# Varying a minibinder against a Caulobacteraceae nuclease-domain protein

The surface this binder covers is built from helices, strands and loops, and carries many charged and polar side chains. It belongs to a Phage-Barnase-EndoU-ColicinE5/D-RelE like nuclease 3 domain-containing protein from Caulobacteraceae. The 91-residue minibinder meets it mainly through its first and fourth helices.

Target sequence: MAKYRPLACGPVAVAKVNEAWGLNLPPGNAYFSASAQEHAEDRHPVEFATCVANIDRILQFPEWVERSPNQRDGFALIRRVNLGKDILLVALKIKPDEQGRYIISSTYKVTPHDIETRVSKGYAKPV

Starting binder: METAKELTNKLRDHYIDMQHAITAEVLRGMKATAKKLEARIGPLVPDAFATLFNAIDRYLKGGADEEEKEELVEQIRAALNEILEYIKQNQ

Co-folded model of the target and the binder:
């Protein structure tokens, strides 16, 4: 059995992203491929299981939304979990795949300082 | 004198900036911060620091085509992630 099973994740809170950044993203579910999961765990082994366990909540009920048009055309959804002990980020490609799914590119934990930096520099907005 | 925590936060700020725009100022700042941090933890992750500095220096030298620039950016990201992950696991 392969170590990673592709995950069809729940709906993405695109309405919050659209409102924050003036976009017209269509409704859609997220998809977290086996290869993207392997990449995320290789880079962030400590929090990977926690990120996967909370991924639907982060996608549906983000507390911050990030836009990164200049490097990679994507966005990120960020939420506190575990009674505020962890702040988790899910990064997604902004262009849906041919099946209309938002492709998750990475997921990891961020710090309160990281959030302060992202918001103060205008990279992310509270929602 | 900057603390290890302050240097780590600066390095994280450089990483976040790089995700939005790669500029000479970001890369020079990153190198300066990383050199200070290396003095404190370098023997534990020497290959990652060497990779980071070499990739930054190559990028700043100029003349790289788009394919090489993308590879250098990925090398910088990977090295930075290794350094920051080590700090997270050992702090």
């Amino acid at each position: 059995m392969a170590k990673y099973r592709p995950l069809a994740c729940g709906p993405v809170a695109v309405a919050k992203v659209n409102e924050a950044w003036g976009l017209n993203l269509p409704p859609g579910n997220a998809y977290f491929s086996a290869s993207a999961q392997e990449h995320a765990e290789d880079r962030h082994p400590v929090e990977f299981a926690t990120c996967v366990a909370n991924i639907d909540r982060i996608l549906q009920f983000p507390e911050w939304v990030e836009r990164s048009p200049n490097q990679r055309d994507g966005f990120a959804l960020i939420r506190r979990v575990n009674l505020g002990k962890d702040i988790l980020l899910v990064a997604l490609k902004i262009k849906p795949d041919e099946q209309g799914r938002y492709i998750i590119s990475s997921t990891y934990k961020v710090t309160p300082h990281d959030i302060e930096t992202r918001v103060s520099k205008g990279y992310a907005k509270p929602v | 004198m900057e603390t290890a925590k302050e240097l780590t936060n600066k390095l994280r700020d450089h990483y976040i900036d790089m995700q939005h725009a790669i500029t000479a100022e970001v890369l020079r700042g990153m190198k300066a911060t990383a050199k200070k941090l290396e003095a404190r933890i370098g023997p534990l992750v020497p290959d990652a620091f060497a990779t980071l500095f070499n990739a930054i220096d190559r990028y700043l030298k100029g003349g790289a085509d788009e394919e090489e620039k993308e590879e250098l950016v990925e090398q910088i990201r990977a090295a930075l992630n290794e350094i920051l992950e080590y700090i997270k696991q050992n702090q």

However plausible, the structures and binding effects described here are computed, not measured. Each design makes replacements in the parent, meaning the best binder so far.

## Design 1

Q: Binder Glu85, in helix 4, lies near the target's similarly charged Glu47. Would a variant with leucine in place of Glu85 bind less well than the parent?

A: Yes, it is predicted to bind less well, and no reliable bound arrangement emerges. Removing the repulsion is apparently not enough; this position may prefer a polar side chain.

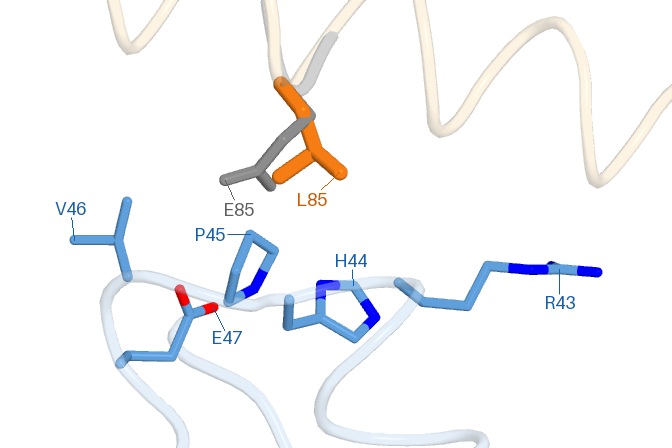
Leucine (orange) in place of Glu85 (gray), overlaid on the parent's pose, with target residues Arg43 to Glu47 (blue). Each close-up shows one of several predicted models, with close polar atoms joined by dashes; the text goes by what most predictions agree on, which may be fewer bonds.

## Design 2

Q: Binder Asn81, in helix 4, rests against target Arg43 and hydrogen-bonds to its backbone. Can aspartate in place of Asn81 be regarded as beneficial?

A: Yes, the predicted benefit is large, and this becomes the parent. Aspartate stays against Arg43 and forms a salt bridge, probably adding attraction with little change in shape.

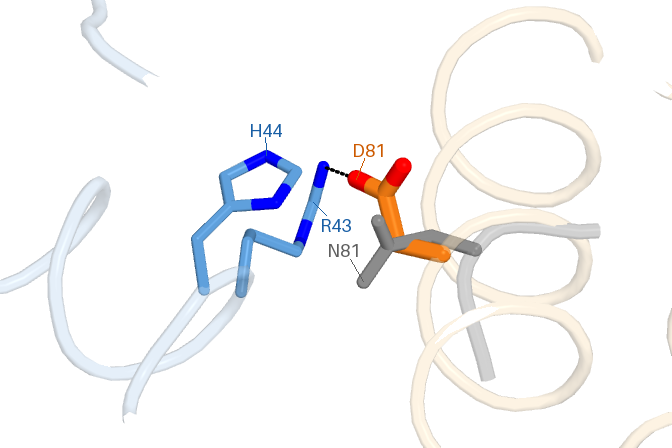
Aspartate in place of Asn81, with target Arg43 and His44.

## Design 3

Q: In helix 1, binder Gln19 hydrogen-bonds to target Arg118, while binder His20 hydrogen-bonds to target Glu66 and touches Ser68 and Tyr123. May I ask whether glutamate in place of Gln19, with glutamine in place of His20, is bad news?

A: Yes, very bad news for predicted binding. The binder cannot be placed with confidence, and neither replacement can be blamed alone.

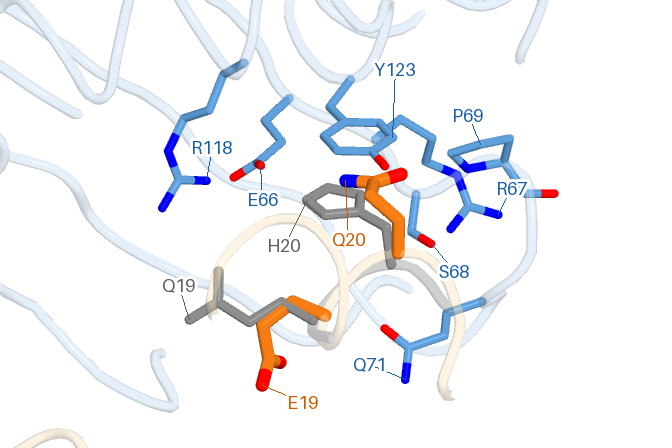
Glutamate and glutamine in place of Gln19 and His20, overlaid on the parent's pose, with target Glu66, Arg118 and Tyr123.

## Design 4

Q: In helix 1, binder Asn9 touches target His113, and binder His20 meets target Glu66, Ser68 and Tyr123. Would tyrosine in place of Asn9, with tryptophan in place of His20, weaken binding?

A: Yes, modelled binding is far weaker. Tyrosine still touches His113, but tryptophan trades Glu66 and Ser68 for target Arg67 and Pro69. Its larger ring may fit poorly, though the two effects are not separated.

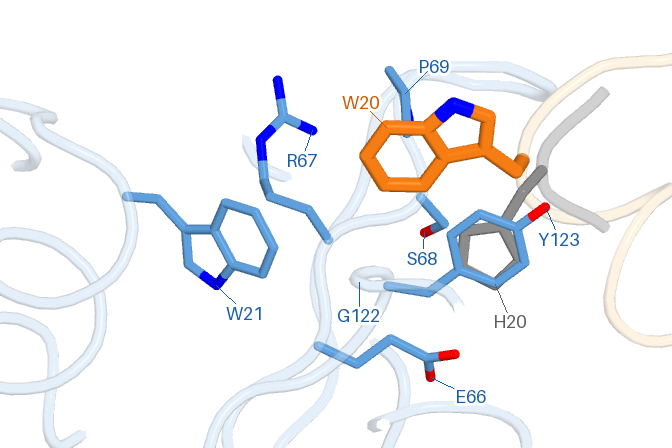
Tryptophan in place of His20, with target Glu66, Arg67, Pro69 and Tyr123.

## Design 5

Q: Binder Asp13, in helix 1, hydrogen-bonds to target His113 and Thr117. Can alanine in place of Asp13 be considered helpful?

A: No, it is predicted to be highly detrimental, leaving the binder's placement uncertain. A methyl group cannot make those hydrogen bonds, which likely explains the loss.

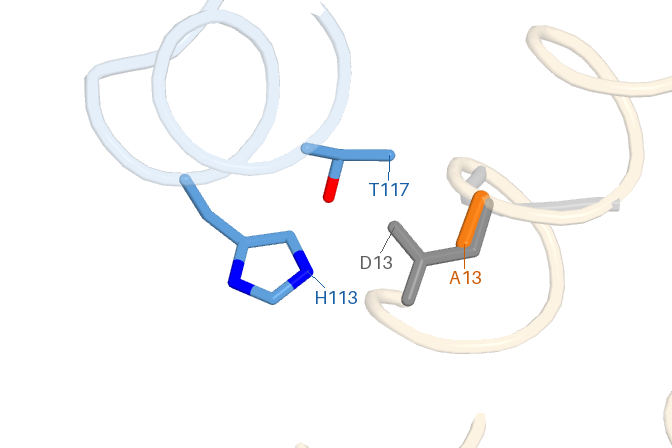
Alanine in place of Asp13, overlaid on the parent's pose, with target His113 and Thr117.

## Design 6

Q: Binder Arg77, in helix 4, only grazes target Arg43 and Gln71. Is isoleucine in place of Arg77 bad news for binding?

A: No, the prediction is neither good nor bad, and the parent stays. Isoleucine just brushes Arg43, so one marginal contact seems to replace another.

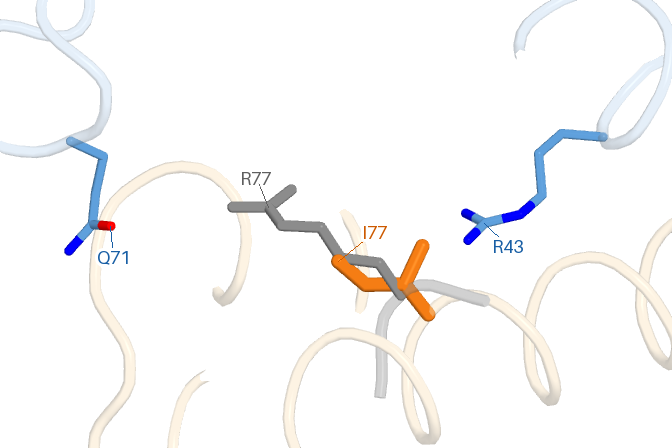
Isoleucine in place of Arg77, with target Arg43 and Gln71.

## Design 7

Q: Binder Ile16, in helix 1, nestles among target Asp114, Thr117, Arg118 and Tyr123. Would a variant with arginine in place of Ile16 bind less well?

A: Yes, far less well in the prediction, which gives no dependable complex. A long, positive side chain probably suits neither this space nor the neighbouring target Arg118.

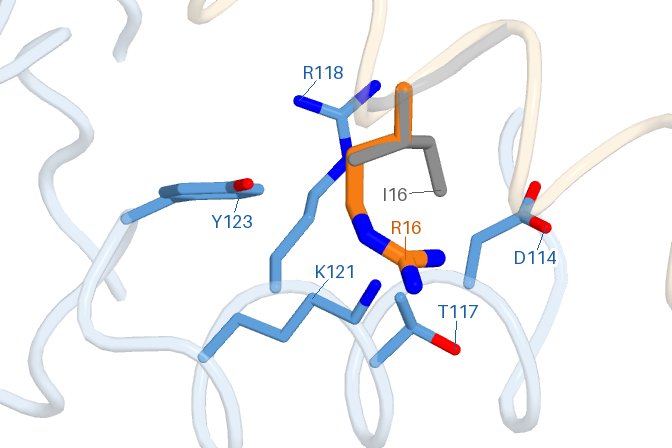
Arginine in place of Ile16, overlaid on the parent's pose, with target Asp114, Thr117, Arg118 and Tyr123.

## Design 8

Q: Binder Glu85 now leans on target Pro45, still near target Glu47. Can arginine in place of Glu85 be regarded as beneficial?

A: Yes, computed binding improves, and this becomes the parent. Arginine keeps the Pro45 contact and hydrogen-bonds to the backbone of target Arg43. Meanwhile, binder Lys88 loses its salt bridge with Glu47 and sits near the positive target Lys109. The new bond and the relief of acid-to-acid repulsion seem to outweigh that cost.

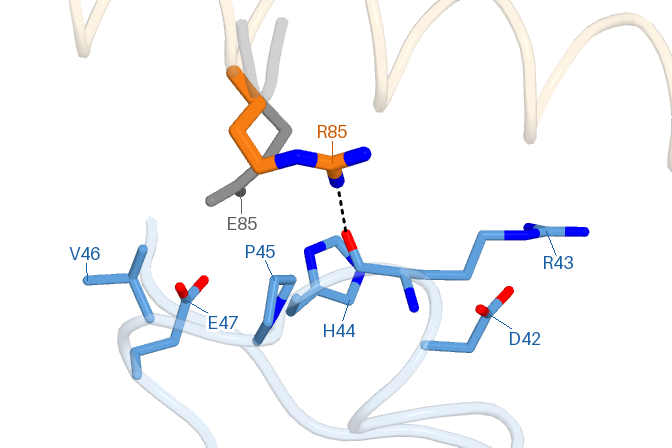
Arginine in place of Glu85, with target Arg43, Pro45 and Glu47.

## Design 9

Q: Binder Asp17, in helix 1, forms a salt bridge with target Lys121 and a hydrogen bond with target Tyr123. May I ask whether leucine in place of Asp17 is bad news?

A: Yes, predicted binding is far worse, with no clear docking position. Leucine can make neither polar interaction, which is the likely cause.

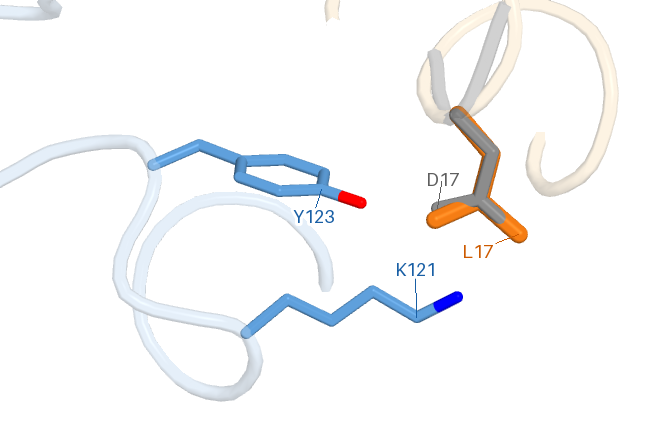
Leucine in place of Asp17, overlaid on the parent's pose, with target Lys121 and Tyr123.

## Design 10

Q: In helix 4, binder Arg77 and Lys88 face like charges, target Arg43 and Lys109 respectively. Would glutamate in place of both Arg77 and Lys88 weaken binding?

A: No, it is expected to strengthen binding, and both replacements enter the parent. Binder Glu77 forms salt bridges with target Arg43 and Arg72, and binder Glu88 with target Lys109. Turning repulsion into attraction plausibly explains the pair's gain.

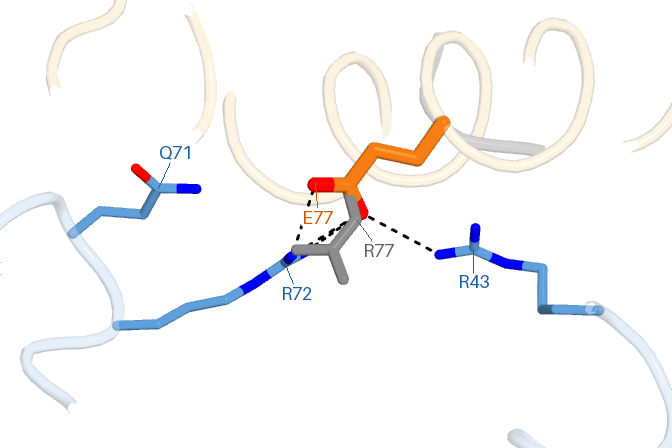
Glutamate in place of Arg77, with target Arg43, Gln71 and Arg72.

## Design 11

Q: Binder Asn9 lies against target His113. Can histidine in place of Asn9 be counted as a benefit?

A: No, it is predicted to be inconsequential and is not kept. Histidine touches His113 too, suggesting that either side chain can supply this contact.

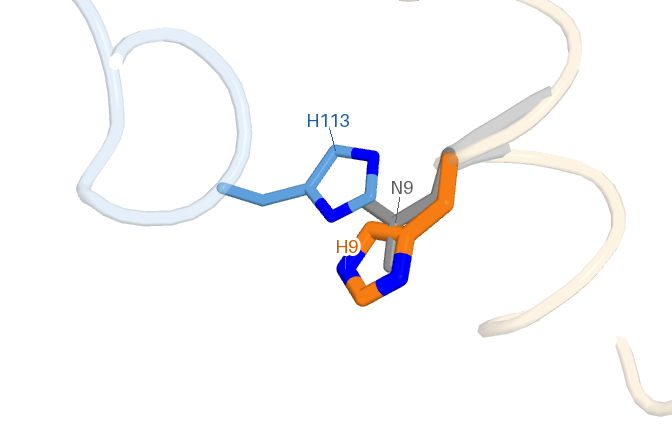
Histidine in place of Asn9, with target His113.

## Design 12

Q: Binder Ile16 contacts target Asp114, Thr117, Arg118 and Tyr123, while binder Val73, in helix 4, skims target Gln71 and Arg72. Is lysine in place of Ile16, with glutamate in place of Val73, bad news?

A: Yes, computed binding falls sharply, and the binder has no convincing placement. Lysine may repeat arginine's problem at position 16, but the glutamate could also contribute.

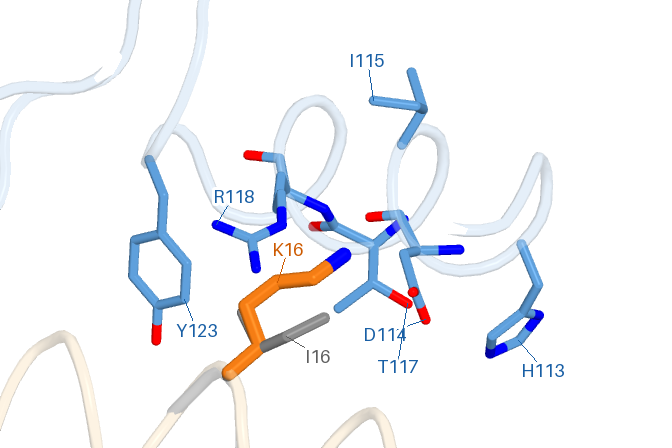
Lysine in place of Ile16, overlaid on the parent's pose, with target Asp114, Arg118 and Tyr123.

## Design 13

Q: Binder Gln19 now hydrogen-bonds to target Tyr108 and Arg118, and has a backbone hydrogen bond with target Asn70. Would a variant with leucine in place of Gln19 bind less well?

A: Yes, it is predicted to bind far less well, in an uncertain orientation. Leucine has similar bulk, so losing the amide's hydrogen bonds is the probable reason.

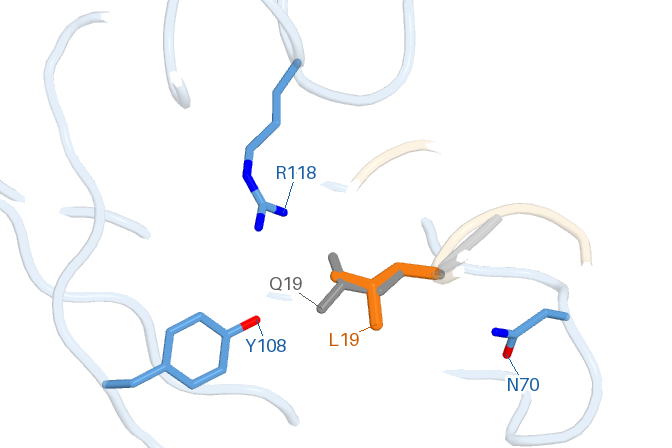
Leucine in place of Gln19, overlaid on the parent's pose, with target Asn70, Tyr108 and Arg118.

## Design 14

Q: Binder Glu77 pairs with target Arg43 and Arg72. Can glutamine in place of Glu77 be regarded as beneficial?

A: No, modelled binding is about the same, and glutamate stays. Glutamine loses the salt bridges and scarcely reaches Arg43. Those bridges seem to add little, hinting that binder Glu88 matters more in design 10.

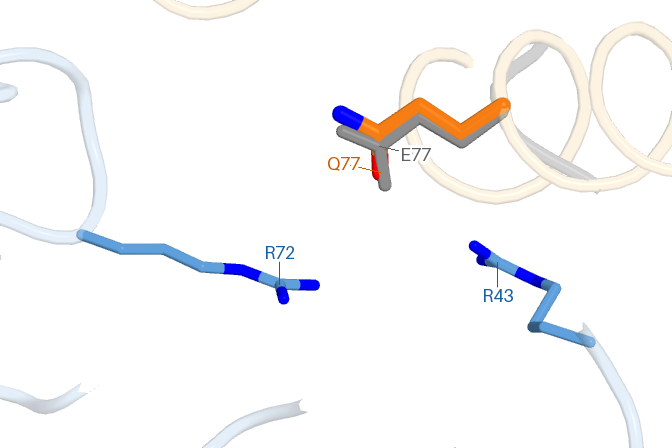
Glutamine in place of Glu77, with target Arg43 and Arg72.

## Design 15

Q: Binder Ile16 and Gln19 both contact target Arg118, among other neighbours. May I ask whether lysine in place of Ile16, with leucine in place of Gln19, is bad news?

A: Yes, the predicted loss is large, and no trustworthy complex results. The leucine is already damaging alone, so lysine's share remains unknown.

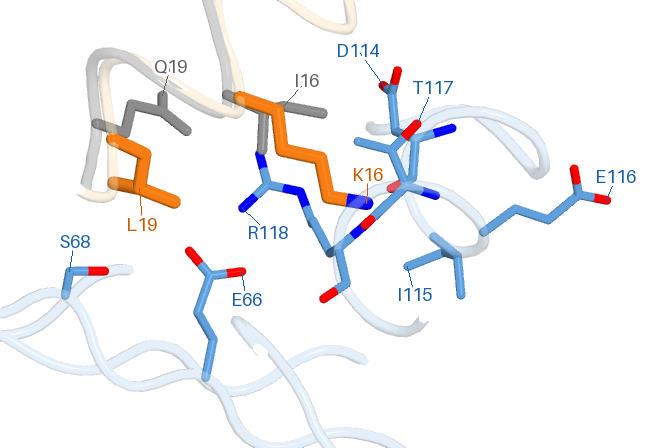
Lysine and leucine in place of Ile16 and Gln19, overlaid on the parent's pose, with target Asp114, Thr117 and Arg118.

## Design 16

Q: Binder Asp13 hydrogen-bonds to target His113 and Thr117. Would histidine in place of Asp13 weaken binding?

A: Yes, greatly, according to the prediction. Histidine only brushes target His113, Thr117 and Lys121. Binder Asn9, Arg12 and Ile16 also lose their respective contacts with target His113, Asp114 and Arg118, suggesting that aspartate helps seat this stretch of helix.

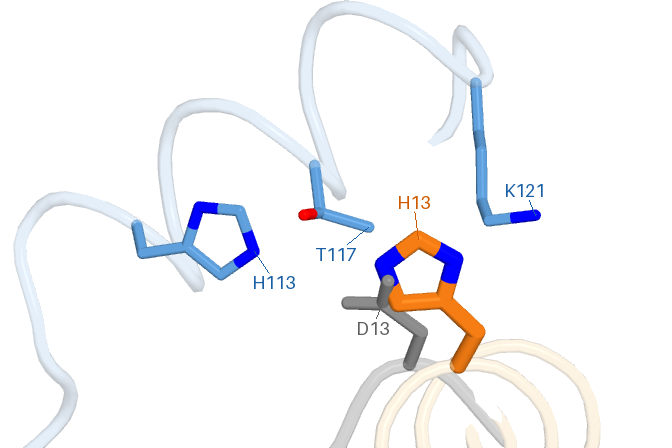
Histidine in place of Asp13, with target His113, Thr117 and Lys121.

## Design 17

Q: Binder Pro43, in helix 2, has no lasting target contact, while binder Arg85 meets target Pro45 and the backbone of target Arg43. Can glutamate in place of both Pro43 and Arg85 be considered beneficial?

A: No, it is predicted to be detrimental. Neither glutamate holds a target contact, and binder Glu77 and Glu88 lose their bridges to target Arg43 and Lys109. Binder His20 also trades target Glu66 for Pro69. Undoing design 8 is a likely cause, though the proline replacement may contribute.

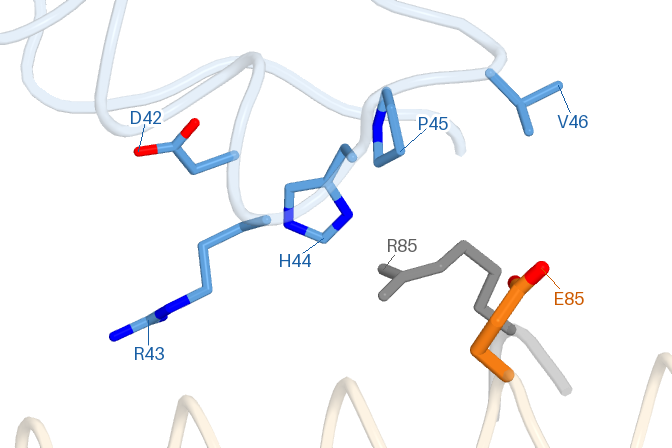
Glutamate in place of Arg85, with target Arg43 and Pro45.

## What the predictions favor

The best design overall is design 10, predicted to bind far better than the start, with a confidently modelled interface. It carries aspartate in place of Asn81, arginine in place of Glu85, and glutamate in place of both Arg77 and Lys88.

Final binder: METAKELTNKLRDHYIDMQHAITAEVLRGMKATAKKLEARIGPLVPDAFATLFNAIDRYLKGGADEEEKEELVEQIEAALDEILRYIEQNQ

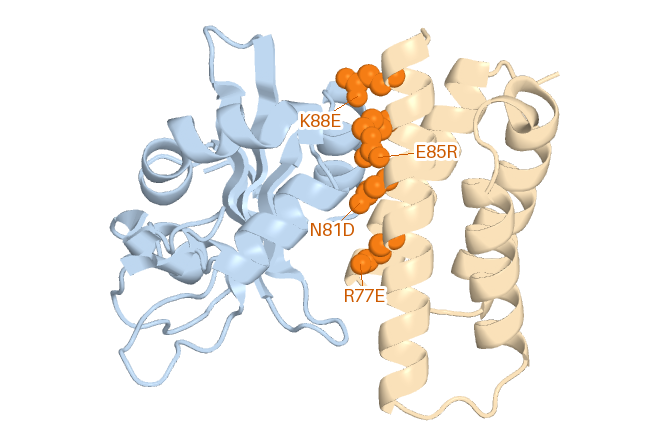
The final complex, with the target pale blue, the binder pale orange and side chains that differ from the start as orange spheres.

On binder helix 1, the predictions favor aspartate at 13 for target His113 and Thr117, a compact hydrophobic isoleucine at 16, aspartate at 17 for target Lys121 and Tyr123, and glutamine at 19 for target Tyr108 and Arg118. Binder His20 also seems worth keeping, although it is only changed alongside other residues.

On binder helix 4, they favor aspartate at 81 against target Arg43, arginine at 85 reaching that residue's backbone, and probably an acid at 88 facing target Lys109. Binder positions 9 and 77 appear more tolerant.

The predictions argue against leucine at binder positions 17, 19 or 85, alanine or histidine at 13, and a long positive side chain at 16.